Biochemist: A helical phenylalanine, in company with leucines and serines, marks this site on bacterial D,D-heptose 1,7-bisphosphate phosphatase. The target sequence is: MNKAIFLDRDGVINHPRIIDGKPYPPLSLDDFKIIDGVEKALNLLHDVGYYLIVVTNQPDVARGDISKDKVELIHSFLKSNFPIDEIKSCYHDDSDHCECRKPNPGNILKAAEKYNIDLKNSYMIGDRWRDIEAGISAGCKTIFIDYSYKEKQPVTYGYKASDLLEAAEFILGDI

The starting design, a 74-residue minibinder, is: GLTDEERDRRILREHAAELRRQLALWEASGGDPLILRWAQGRFERVARRYAGLPPDGRRPLREVGARIRAAAAQ

Here is the predicted structure of the unmutated complex.
Amino acid sequence: MNKAIFLDRDGVINHPRIIDGKPYPPLSLDDFKIIDGVEKALNLLHDVGYYLIVVTNQPDVARGDISKDKVELIHSFLKSNFPIDEIKSCYHDDSDHCECRKPNPGNILKAAEKYNIDLKNSYMIGDRWRDIEAGISAGCKTIFIDYSYKEKQPVTYGYKASDLLEAAEFILGDI
Amino acid sequence: GLTDEERDRRILREHAAELRRQLALWEASGGDPLILRWAQGRFERVARRYAGLPPDGRRPLREVGARIRAAAAQ
Repeated sequence: MNKAIFLDRDGVINHPRIIDGKPYPPLSLDDFKIIDGVEKALNLLHDVGYYLIVVTNQPDVARGDISKDKVELIHSFLKSNFPIDEIKSCYHDDSDHCECRKPNPGNILKAAEKYNIDLKNSYMIGDRWRDIEAGISAGCKTIFIDYSYKEKQPVTYGYKASDLLEAAEFILGDI
Repeated sequence: GLTDEERDRRILREHAAELRRQLALWEASGGDPLILRWAQGRFERVARRYAGLPPDGRRPLREVGARIRAAAAQ
């Protein structure tokens, strides 16, 4: 069985837009800015054999704030410039009651089946309560990147990191 | 369940299909060189990761690779 790092996109890979203390995705590739240290973190994890799988909620598509084509262009950029094996997107809003929108673990579980992932030895890394809850529900280890957003906070997690690079260093046993 | 080879063949076919979609985006953009460079980079990464498959299992990737090279030559 393989090991994976499941990653939120916004706040983990790229800077979110912050509005009233809450994070929102960027609405274009021009506003899509990679967080310092992400390239190094992804390469370190990739080089030791982890599958790198992004799991992201993109409800702005359902809300009409960004087209699905623009989201897919951003994801093509990511898959082309970083060693990301797959991006699992949920385009639903809460009212859709889907299986893929975090905190539901559906996209983590689908990727685990596809890539034969040992979930108990894999990680979910996110900056929001939905990420941590999805990871726990899937049976992953969890790492919380705490930006002190004005929203519900996760109750429990395995490690708290300042960014993806620190999370990678923790996973690799360097800290 | 699938064997490791059957799983890798399935995943490689998905990558090849996604590279074909990237080439369609490149055509629709009027030949944006950034989109083609993205396809080239992804092709190289996928080729490296699945180099252990037998030649017939890598065929879909070779076919899209030839199209990427043809696009880059114009």

Structural biologist: Every structure and effect on binding here is computed, not measured. Each step modifies the parent sequence, meaning the best design so far.

Biochemist: Does binding get worse or better with E14K and Q22M, in the binder's first helix?

Structural biologist: Worse, the prediction says, so both are dropped. One replacement reverses a charge and the other removes a polar amide, but neither design docks reliably, so contacts offer no explanation.

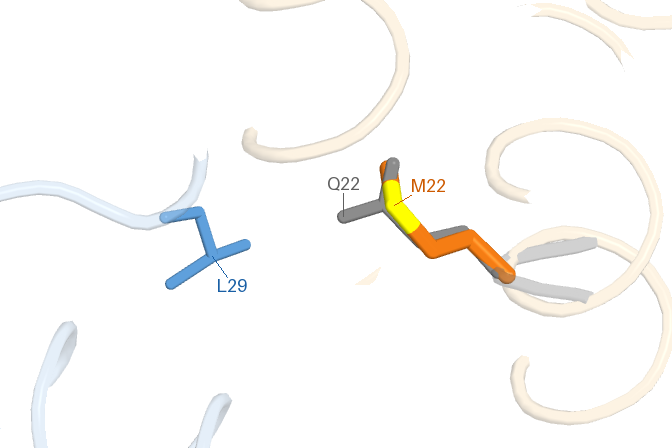
Q22M near target L29, with the old binder laid onto the new pose, the old side chain gray, the new orange and target residues blue. Here and below, any dashes link polar atoms that lie close in one sampled model; the text goes by what most predictions agree on, which may be fewer bonds.

Biochemist: Is the binder improved by R42M, in its second helix?

Structural biologist: It appears not; predicted binding hardly changes. Placement stays uncertain with either charged arginine or neutral methionine, and the parent sequence stands.

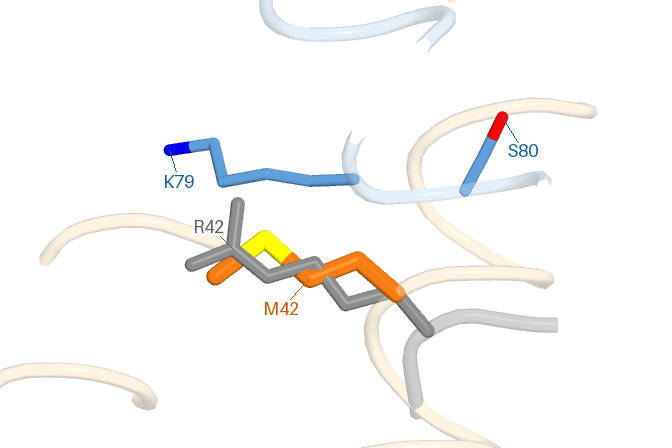
R42M with target K79 and S80.

Biochemist: Tell me whether R7G, in the first helix, affects binding.

Structural biologist: It seems to: predicted binding weakens, so R7 stays. Glycine removes the side chain and may loosen the helix, though there is no dependable pose to check that against.

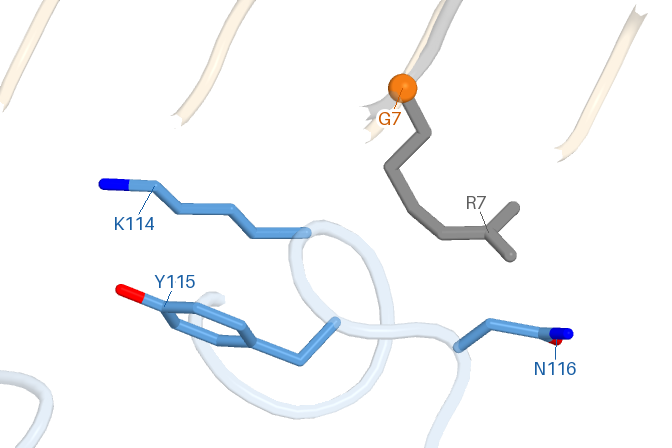
R7G with target K114, Y115 and N116.

Biochemist: R49K, in the second helix, would impair recognition. True?

Structural biologist: Not true; modelled recognition improves, and this becomes the parent sequence. A definite pose emerges, with binder K49 resting against target Y51 and forming a salt bridge with D85. Lysine keeps the positive charge, and its smaller tip may fit better there.

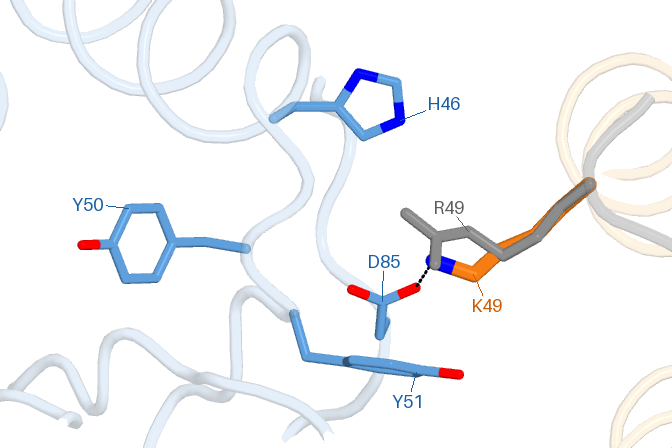
R49K with target H46, Y50, Y51 and D85.

Biochemist: Worse or better with R10Y and E18G, both in the first helix?

Structural biologist: Much worse, by the prediction, and neither is kept. Binder R10 has no consistent partner, whereas E18 forms a salt bridge with target K79. The variant has no trustworthy pose. Losing that bridge and putting glycine in a helix are plausible causes, but the tyrosine could contribute.

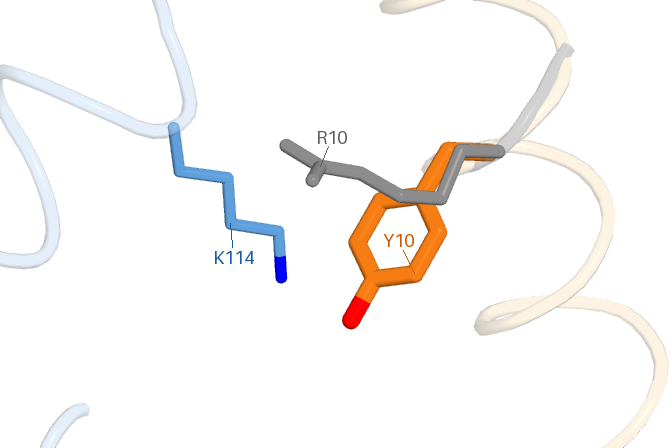
R10Y near target K114, with the variant laid onto the earlier pose.

Biochemist: Do R10S and I11F improve the binder?

Structural biologist: It appears not; predicted binding worsens sharply, and both are discarded. Binder I11 nestles against target K114 and Y115, while R10 holds nothing steadily. Afterwards, docking is uncertain. A phenyl ring may be too bulky at 11, though this step cannot separate the replacements.

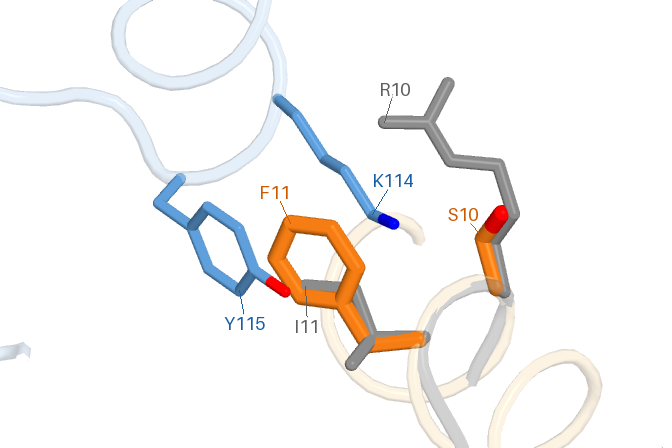
I11F and R10S near target K114 and Y115, with the variant laid onto the earlier pose.

Biochemist: Does R7Y affect how it binds?

Structural biologist: It seems to: modelled binding weakens greatly, so arginine stays. Binder R7 lies along target K114, Y115 and N116 and hydrogen-bonds to the K114 backbone. With tyrosine, no reliable pose remains. A rigid ring probably cannot copy that flexible reach and charged tip.

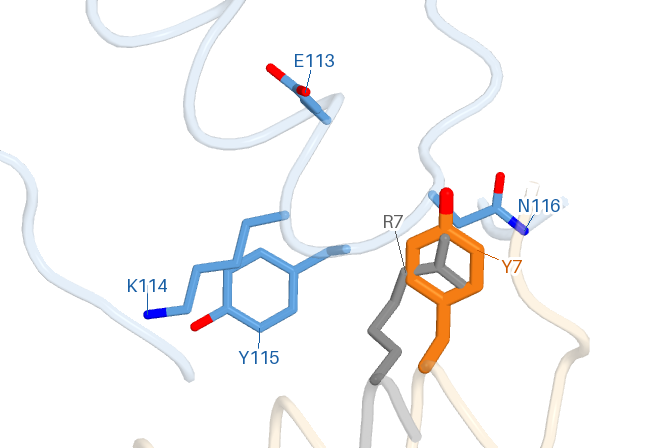
R7Y with target E113, K114, Y115 and N116.

Biochemist: R42Y would impair recognition. True?

Structural biologist: Not true; predicted recognition holds about steady, and the parent sequence is unchanged. Binder R42 leans on target K79, placing like charges close together. Tyrosine keeps the contact without the repulsion, yet brings no clear gain. As with methionine, the charge seems to matter little.

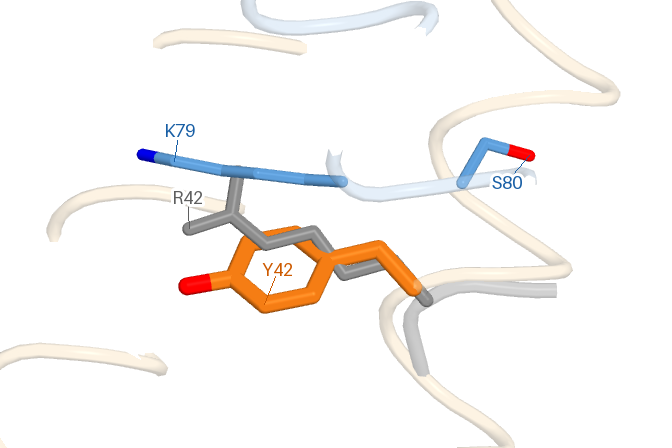
R42Y with target K79 and S80.

Biochemist: Is binding worse or better with R7N?

Structural biologist: Far worse, in the model, and it is rejected. R7's hold on target K114 through N116 gives way to an uncertain placement. Asparagine can donate hydrogen bonds but is short and neutral. Taken with glycine and tyrosine, this suggests a need for both length and positive charge.

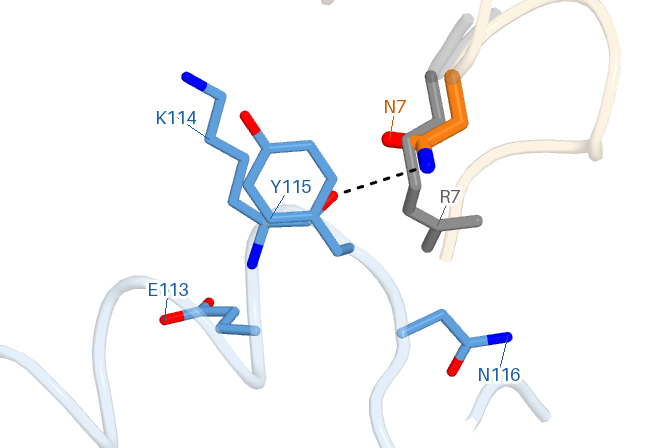
R7N with target E113, K114, Y115 and N116.

Biochemist: Is the binder improved by W38F, in the second helix?

Structural biologist: It appears so, by a large predicted margin, and the replacement joins the parent sequence. Binder W38 sits against target L29, L73, F77 and S80, with a backbone hydrogen bond to S80. Phenylalanine keeps that packing and adds S76, though the hydrogen bond is not seen at this step. Binder Q22 also gains a hydrogen bond to target S76. The smaller ring probably settles more snugly into this largely hydrophobic patch.

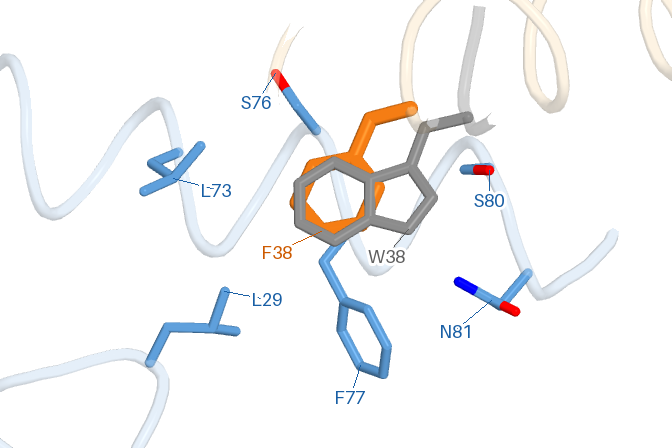
W38F with target L29, L73, S76, F77, S80 and N81.

Biochemist: Tell me whether G1S, in the binder's opening loop, and R45F, in its second helix, affect binding.

Structural biologist: They seem to: predicted binding falls steeply, and the pair is set aside. Binder G1 has no regular partner. R45 touches target N81 and F82 and hydrogen-bonds to the backbones of S80 and N81. Phenylalanine cannot make those bonds, and the variant docks unreliably, but neither replacement can be blamed alone.

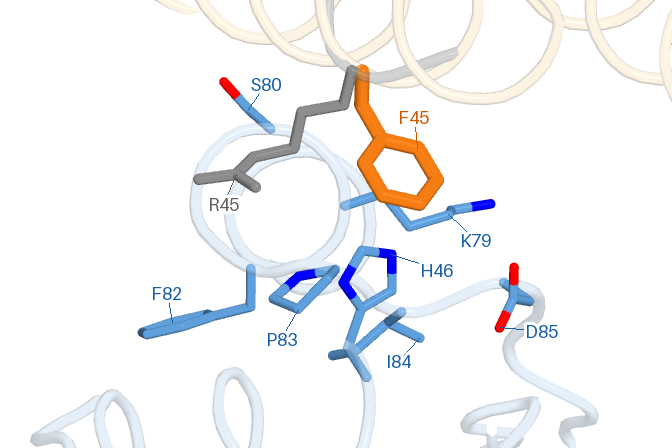
R45F near target H46, S80, F82, P83, I84 and D85, with the variant laid onto the earlier pose.

Biochemist: E44A together with R45F would impair recognition. True?

Structural biologist: Not true; computed recognition improves, and both enter the parent sequence. Binder residue 44 has no steady target contact before or after. F45 trades arginine's backbone bonds for packing against target H46, P83, I84 and D85. Binder R42 gains a hydrogen bond to the D85 backbone and escapes the charge of K79, K49 regains contact with Y51, and Q22 loses its bond to S76.

The ring plausibly suits the nonpolar parts of that surface. Still, R45F fares oppositely alongside G1S, so its value may depend on the accompanying replacement, and contacts don't explain why.

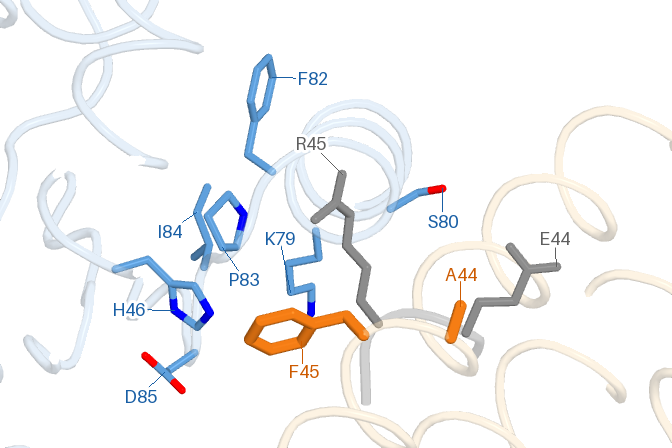
R45F and E44A with target H46, K79, P83, I84 and D85.

Biochemist: Worse or better with E14K and F45L?

Structural biologist: Much worse, the model indicates, so neither stays. Binder E14 forms a salt bridge with target K114, and F45 covers H46 and P83 through D85. The variant has no settled pose. Lysine would face a like charge, and leucine offers less surface than a ring. Either could be responsible.

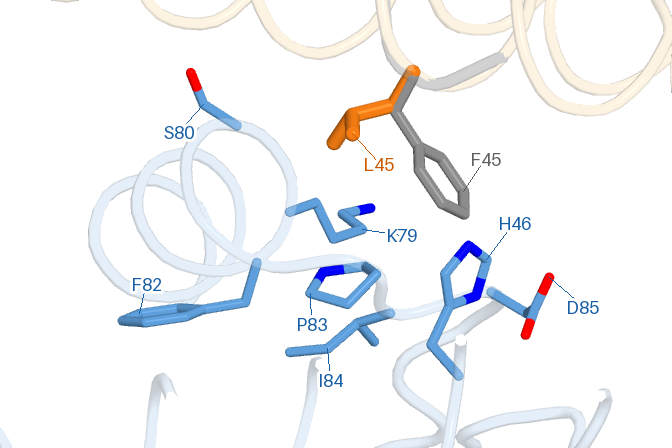
F45L near target H46, P83, I84 and D85, with the variant laid onto the earlier pose.

Biochemist: Does G41Y, in the second helix, improve the binder?

Structural biologist: It appears not; predicted binding worsens greatly, and glycine is retained. Binder G41 only grazes target S80. Tyrosine meets target F32 and F77, but with the binder in a different pose. The original arrangement probably has no room for it.

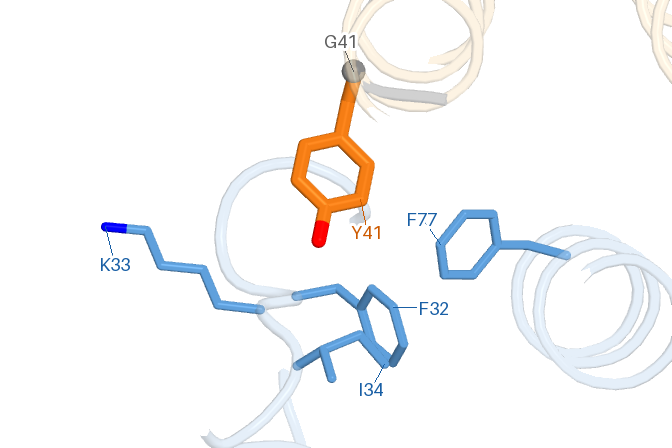
G41Y with target F32, K33, I34 and F77, with the old binder laid onto the new pose.

Biochemist: Does R37L, in the same helix, affect binding?

Structural biologist: It seems to: predicted binding weakens severely, and R37 stays. That arginine just brushes target S80, yet with leucine the docking becomes uncertain. So slight a contact does not explain the loss.

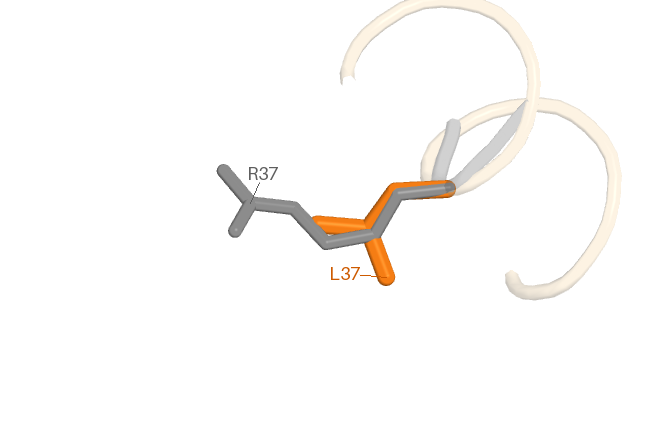
R37L with the variant laid onto the earlier pose and no target residue close enough to draw.

Biochemist: Which design is best overall?

Structural biologist: The one carrying W38F, E44A, R45F and R49K. It is predicted to bind far better than the start, with a confidently modelled interface: GLTDEERDRRILREHAAELRRQLALWEASGGDPLILRFAQGRFAFVARKYAGLPPDGRRPLREVGARIRAAAAQ

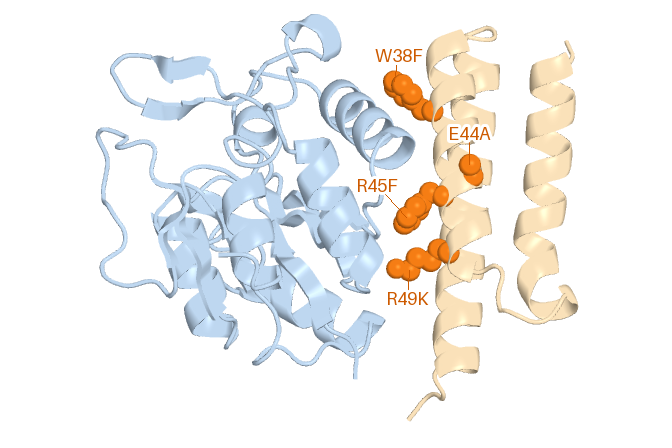
The final complex, with the target pale blue, the binder pale orange and side chains that differ from the start as orange spheres.

Biochemist: So what does this target want from a binder?

Structural biologist: On the binder's second helix, the predictions favor phenylalanine over tryptophan at 38, against target L29, L73, S76, F77 and S80. They favor lysine at 49, beside target Y51 and D85, and phenylalanine at 45, over H46 and P83 through D85, though only with A44 alongside. R42 reaches the target backbone at I84 and D85, but that position tolerates replacement in earlier designs.

On the first helix, they favor arginine at 7, against target Y115 and N116. They also support keeping hydrophobic I11 against Y115 and acidic E14 and E18 opposite K114 and K79, although that evidence comes from paired replacements.

They argue against short or aromatic residues at 7, disrupting those salt bridges, bulk at 41, and leucine in place of R37.